User: The target is a STAS/SEC14 domain-containing protein from a Caldilineaceae bacterium.

Target sequence: MTTIQLQAEVSLADLLQGVQHLDSSSLEQFADEVMLLRAKRRAPSLSTAETDLLREINQGLPESTRLRFRDLKGKRDAATLTPAEHEELLAIIEQVEMRDVERLQALTKLAAIRNVSVRQLMHQLGLLPKHHE

Starting nanobody: QVQLQESGGGLVQAGDSLRLSCTTSGSISSSALIGWFRQAPGEEREFGASITRRGYTLYADSVKGRFTISRDNAKNTVYLQMNSLKAEDTAVYYCAAISSFLSYSNQLELYWGQGTQVTVSS

A model of the two together, with the target as the first chain:
Amino acid sequence: MTTIQLQAEVSLADLLQGVQHLDSSSLEQFADEVMLLRAKRRAPSLSTAETDLLREINQGLPESTRLRFRDLKGKRDAATLTPAEHEELLAIIEQVEMRDVERLQALTKLAAIRNVSVRQLMHQLGLLPKHHE
Amino acid sequence: QVQLQESGGGLVQAGDSLRLSCTTSGSISSSALIGWFRQAPGEEREFGASITRRGYTLYADSVKGRFTISRDNAKNTVYLQMNSLKAEDTAVYYCAAISSFLSYSNQLELYWGQGTQVTVSS
């Protein structure tokens, strides 16, 4: 197999257009690596352990799961859930809980390494949104 | 919306036990992961323990073995049993709901109660 190396300027717009064609698992992997690169630039002396923890902290639920969760919550609020949708909503709630536990565990480990509180670390990593009413 | 109300704080002697309660209200998605944080005088709020709706627990090393978190879902109440209390456990103890929402960054949100004072004298 022959490989040709080409040098080209790539704009941010070109990159964003290109990533639109990734399948769901590849897109999630790409997002995780971008978040890792950003964290490494903010703290260039990161160890392998810190890098792995940052990856775990930044890994969210798949977009399709988040959208389905929002849809099912809307149906619950409107009292239009079917029994099957109620079961599906409960399963997604369990996924959200387990992911949040995994992220919190990684945050406690990284906070100990950096000698900061979990809340300080969440602020440093940009994980604290504006308050939700 | 999520509301959290702590109770059970007070003044105790070193070696005593104390049980804190956190009663929650709000939607199922808002109350999935409940935790206890504490803030000693002059310090930041520090994670102590958390529990999911299904009962999975996580403890900070500083409290492991002495504190037990538990949950009664029928009463929407999370308990923190604190044993063998020490002067360094003196703090305001905050209940928090810890939840992610669907967002661009998959952010975590913290919803706090008012806090309850625990004072441990020697």

Reply: All structures and binding effects here are predictions, drawn from modelled interfaces rather than measurements.

User: With each chain numbered sequentially, the first trial changes the binder's Ser100 to Met, Leu102 to Gln and Tyr111 to Glu. What happens?

Reply: These CDR3 replacements are expected to hurt greatly. Originally, Ser100 hydrogen-bonds to target Asp100, while Leu102 and Tyr111 rest against target Arg66 and His132. The variant has no reliable pose, so its contacts are unknown, and no single replacement can be blamed. The starting nanobody remains the working design.

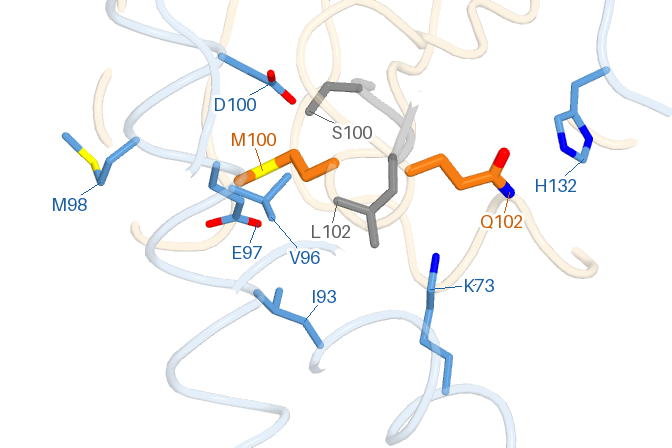
Ser100 to Met and Leu102 to Gln, overlaid on the earlier pose, with old side chains gray, new ones orange and target residues, including Lys73 and Asp100, blue. Here and below, any dashes link polar atoms that lie close in one sampled model; the text follows the consensus of the predictions, so the two can differ.

User: What about Ser100 to Asn alone?

Reply: It is expected to be a weaker binder and is dropped. Again, the variant cannot be placed confidently. Asparagine can form hydrogen bonds, but serine's short hydroxyl may fit better beside target Asp100.

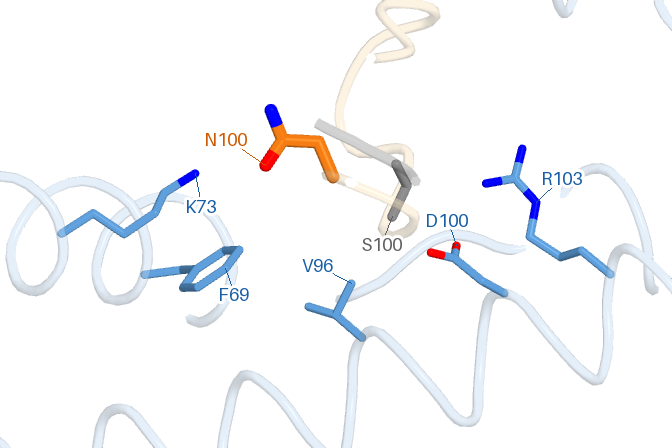
Ser100 to Asn, overlaid on the earlier pose near target Val96, Asp100 and Arg103.

User: And Leu102 to Phe?

Reply: Binding is expected to stay about the same. Leucine lies against target Arg66, whereas phenylalanine finds no consistent partner, suggesting that this contact matters little. Leucine stays.

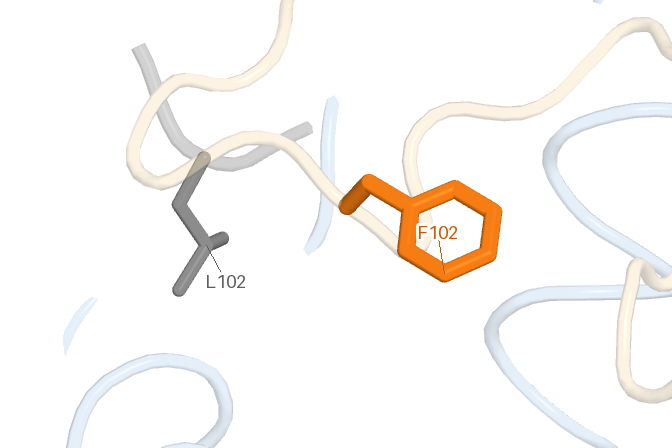
Leu102 to Phe, with the old binder overlaid on the new pose and no target residue close enough to draw.

User: What does Tyr56 to Arg do in CDR2?

Reply: It is expected to help greatly, and this variant becomes the working design. Arginine keeps tyrosine's contact with target Met98 and also reaches Glu94. Its hydrocarbon stem and positive tip plausibly suit a methionine beside an acidic residue.

Elsewhere, binder Thr52, Asn106 and Gln107 gain contacts with target Met98, Leu127 and Leu128, respectively, while binder Arg54 and Tyr111 lose their packing against target Glu94 and His132. The benefit may partly reflect this wider adjustment.

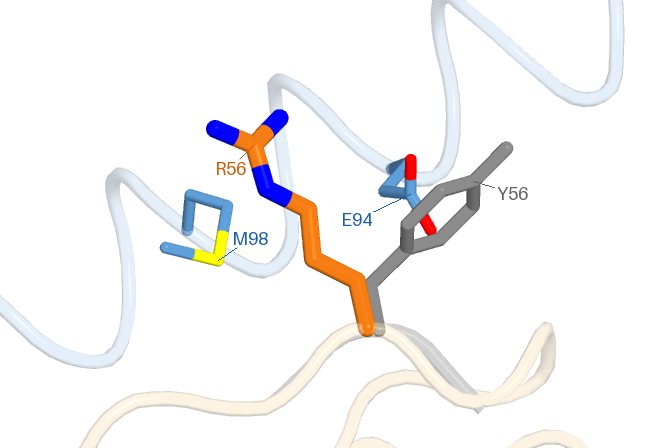
Tyr56 to Arg beside target Glu94 and Met98, with the old binder overlaid on the new pose.

User: How does Gln107 to Leu fare in CDR3?

Reply: No real change in binding is expected, so it is set aside. Glutamine touches the target loop at Leu127, Leu128 and Pro129. Leucine suits that nonpolar stretch but misses Leu128. A salt bridge also appears between binder Arg53 and target Glu97, without a net benefit.

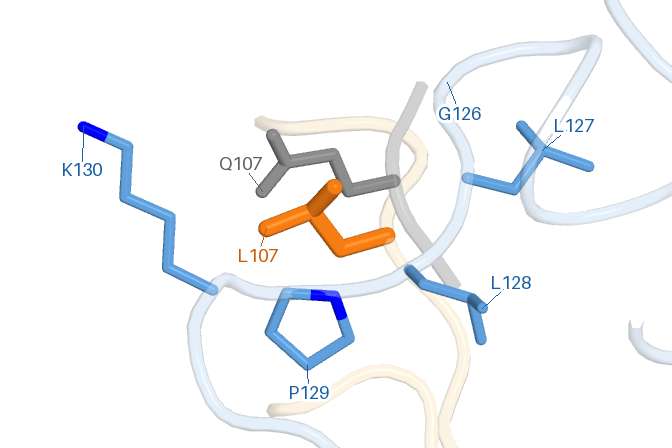
Gln107 to Leu beside target Leu127, Leu128 and Pro129.

User: And nearby, Glu109 to Asn?

Reply: This is expected to be neutral, and glutamate stays. Both side chains only graze target Pro129, which may be why removing the charge matters little. Binder Arg53 gains the bridge to target Glu97, while binder Phe101 loses contact with target Pro129.

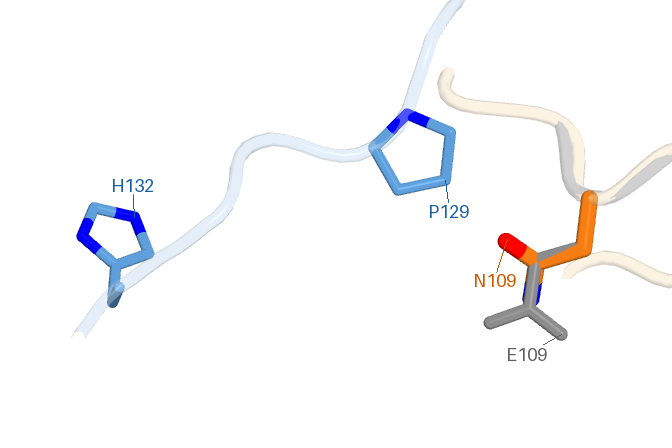
Glu109 to Asn near target Pro129 and His132.

User: What about Gln107 to Tyr?

Reply: Expected binding is essentially unchanged, as is the working design. Tyrosine covers the same target loop residues as glutamine, so the position seems tolerant. Binder Arg53 again bridges to target Glu97, and binder Asn106 reaches target Met35.

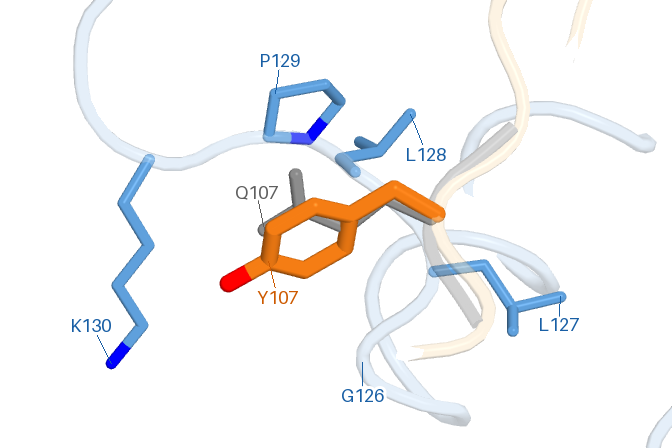
Gln107 to Tyr alongside target Leu127, Leu128 and Pro129.

User: Suppose a trial combines Arg53 to Ile, Asn106 to Ser and Leu108 to Tyr.

Reply: The result is expected to be a much weaker binder and is discarded. In CDR2, Ile53 still touches target Glu97 but loses Arg53's backbone hydrogen bond to it and the contact with target Ile93. In CDR3, Asn106 hydrogen-bonds to target Asn58 and, through its backbone, to target Arg103; serine loses both and only brushes target Leu127.

Tyr108 keeps the backbone bond to target Leu127 and trades target Asp100 for packing against Leu107, Met122 and Leu127. Binder Arg56 gains a salt bridge to target Glu94, but binder Ser100 loses its backbone bond to target Asp100. The lost hydrogen bonds may outweigh the gains, though the replacements cannot be separated.

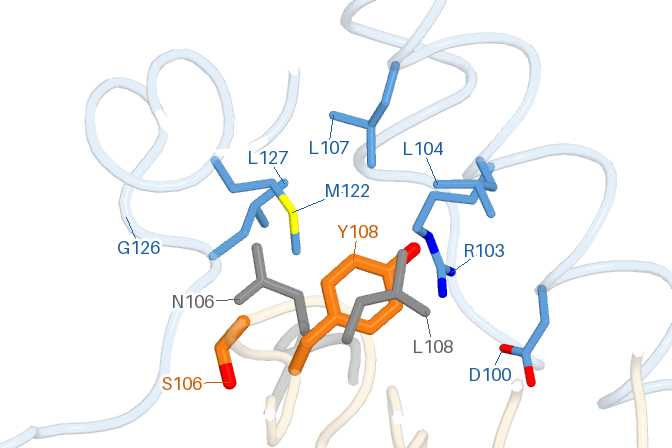
Leu108 to Tyr and Asn106 to Ser among target Asp100, Arg103, Met122 and Leu127.

User: How about Leu58 to Ile, Ser103 to Asn and Leu108 to His?

Reply: Together they are expected to hurt, and none is kept. In CDR2, Ile58 retains target Met98 and adds Val101. In CDR3, Asn103 gives up target Arg66 for a glancing contact with Lys73. His108 preserves the backbone bond to target Leu127 but loses leucine's packing against target Asp100 and Arg103. Binder Ile98 also parts from target Asp100 and Leu104. Polar histidine may fill leucine's space poorly, but this trial does not isolate it.

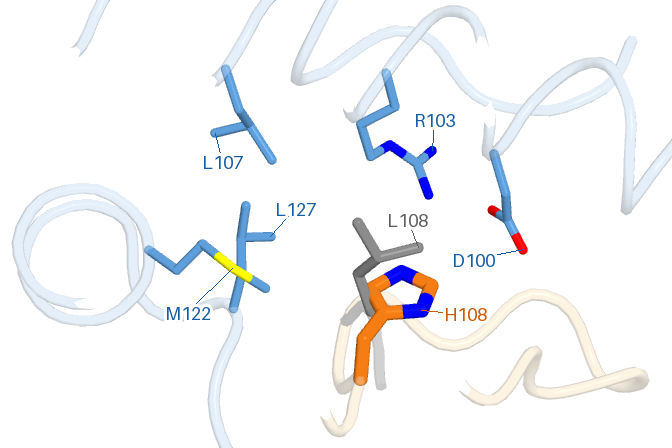
Leu108 to His among target Asp100, Arg103, Met122 and Leu127.

User: What happens with Arg54 to Gly?

Reply: A weaker binder is expected, so arginine stays. In the working design, this CDR2 residue forms salt bridges with target Glu87 and Glu94 and leans on Leu90. Glycine makes no lasting contact, and binder Thr52 loses its hydrogen bond to target Glu94. Leaving this acidic patch without its partner probably explains the cost.

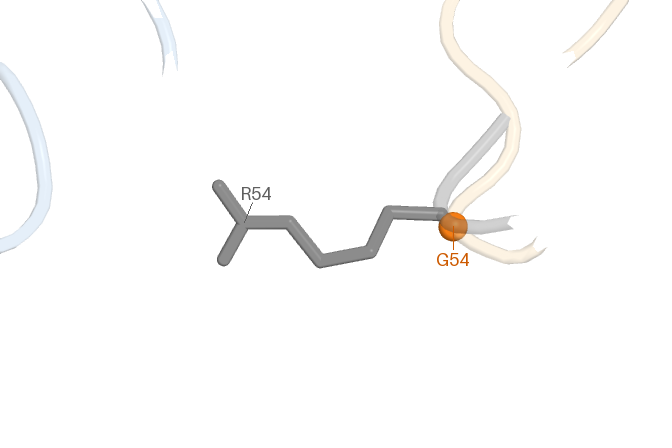
Arg54 to Gly, with the old binder overlaid on the new pose and no target residue near enough to show.

User: And Asn106 to Thr?

Reply: It is expected to neither help nor hurt, and is not adopted. Threonine loses target Asn58 and Leu127 but keeps its backbone bond to target Arg103, hinting that this bond matters more. New contacts from binder Arg53 to target Glu97 and binder Leu108 to target Met122 may also compensate.

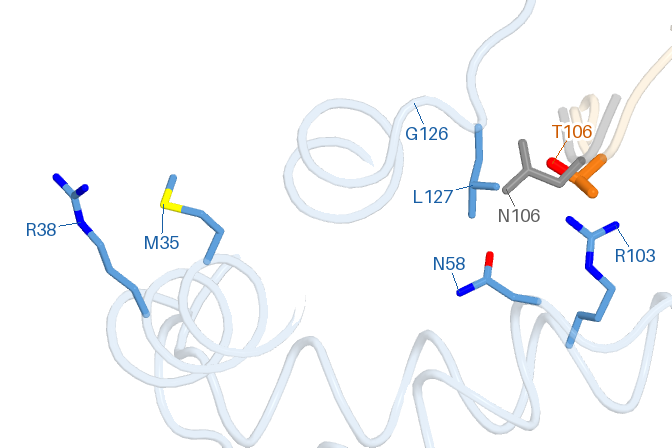
Asn106 to Thr near target Asn58, Arg103 and Leu127.

User: What does Arg54 to Leu do?

Reply: This replacement is expected to hurt and is dropped. Leucine touches target Glu94 but loses the salt bridges and the contact with target Leu90. Framework contacts shift too. Taken with the glycine trial, this suggests that the site favors a long, positive side chain over bulk alone.

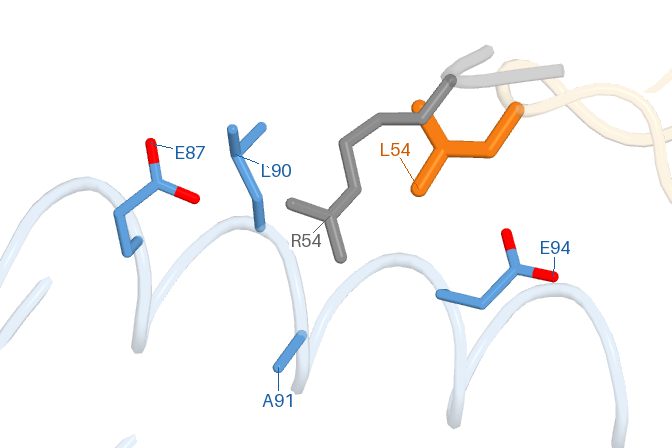
Arg54 to Leu beside target Glu87, Leu90 and Glu94.

User: What about Leu33 to Thr in CDR1?

Reply: This variant is expected to be a stronger binder and becomes the working design. Leucine rests against target Glu97 and Val101, whereas threonine hydrogen-bonds to Glu97. A small hydroxyl side chain is plausibly a better neighbor for that carboxylate than a hydrocarbon.

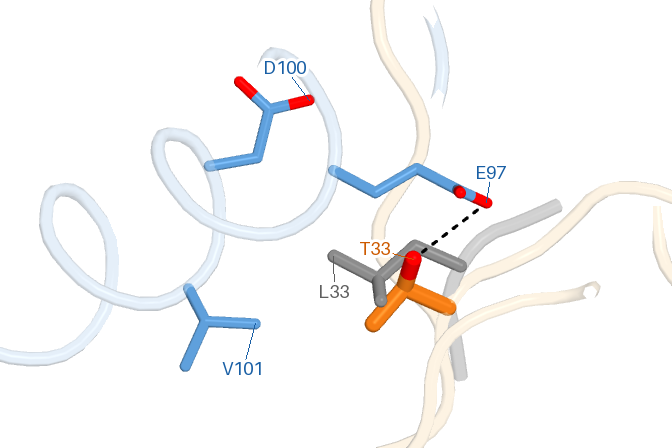
Leu33 to Thr near target Glu97, Asp100 and Val101.

User: And Ser100 to Ile?

Reply: It is expected to hurt badly, so serine stays. Serine hydrogen-bonds to target Asp100 through both side chain and backbone. Isoleucine presses against target Asp100 and Arg103 without either bond, probably leaving the acid poorly satisfied. Binder Thr33 also loses its bond to target Glu97, and binder Leu58 and Phe101 lose contacts.

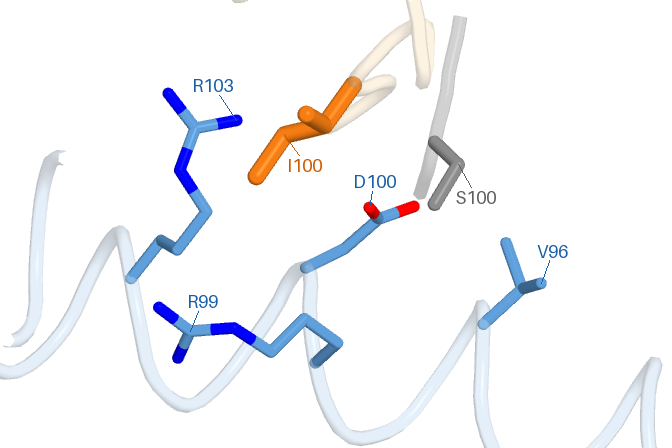
Ser100 to Ile beside target Val96, Asp100 and Arg103.

User: What comes of Tyr104 to Arg, Gln107 to Leu and Leu110 to Val together?

Reply: This CDR3 combination is expected to help, and all three join the working design. Arg104 loses tyrosine's contact with target Arg70 and finds no stable partner. Leu107 keeps target Leu127 and Pro129 but not Leu128, while Val110 touches target Leu104 and Met122 as leucine does.

Binder Leu108 and Glu109 gain packing against target Met122 and Pro129, respectively. However, binder Thr33 and Arg53 lose hydrogen bonds to target Glu97, and Ser100 loses its backbone bond to target Asp100. These contacts do not clearly explain the gain. Gln107 to Leu alone is neutral in an earlier design, and no replacement can take individual credit.

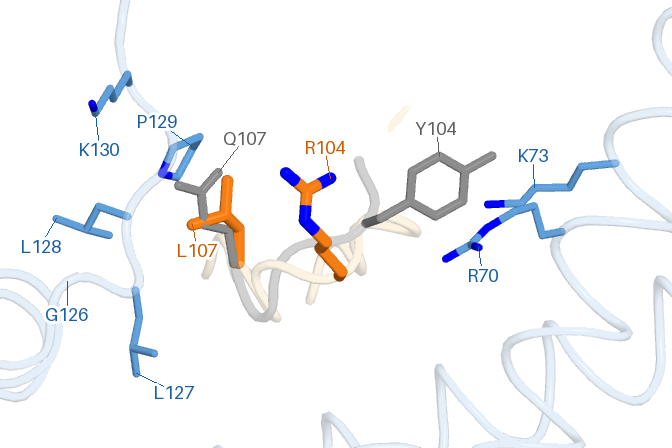
Gln107 to Leu and Tyr104 to Arg, with target Arg70, Lys73, Leu127 and Pro129.

User: Which design is best overall?

Reply: The one carrying Leu33 to Thr, Tyr56 to Arg, Tyr104 to Arg, Gln107 to Leu and Leu110 to Val. It is expected to be a much stronger binder than the start, and its interface is modelled with confidence.

Final sequence: QVQLQESGGGLVQAGDSLRLSCTTSGSISSSATIGWFRQAPGEEREFGASITRRGRTLYADSVKGRFTISRDNAKNTVYLQMNSLKAEDTAVYYCAAISSFLSRSNLLEVYWGQGTQVTVSS

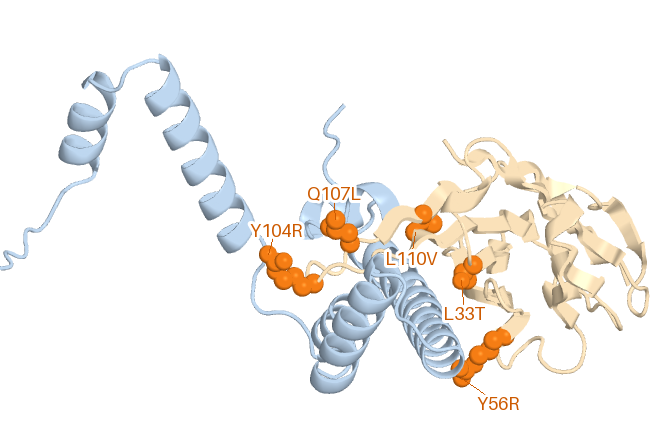
The final complex, with the target pale blue, the binder pale orange and side chains that differ from the start as orange spheres.

User: What does this target want from a binder?

Reply: The predictions favor long, positive CDR2 side chains facing the target's acidic helix: Arg54 at target Glu87 and Glu94, and Arg56 at target Glu94 and Met98. They also favor small hydroxyl residues, especially Ser100 at target Asp100. Threonine is preferred to leucine at binder position 33, although its hydrogen bond is absent from the final model.

Nonpolar binder residues Ile98, Leu108 and Val110 cover the surface around target Leu104 and Met122, and backbone bonds from binder positions 106 and 108 hold target Arg103 and Leu127. Binder positions 102, 106, 107 and 109 tolerate the single replacements tried.

The predictions argue against enlarging Ser100 or removing Arg54's charge. Aromatic side chains at binder position 108 also look risky, though that evidence comes only from combined replacements.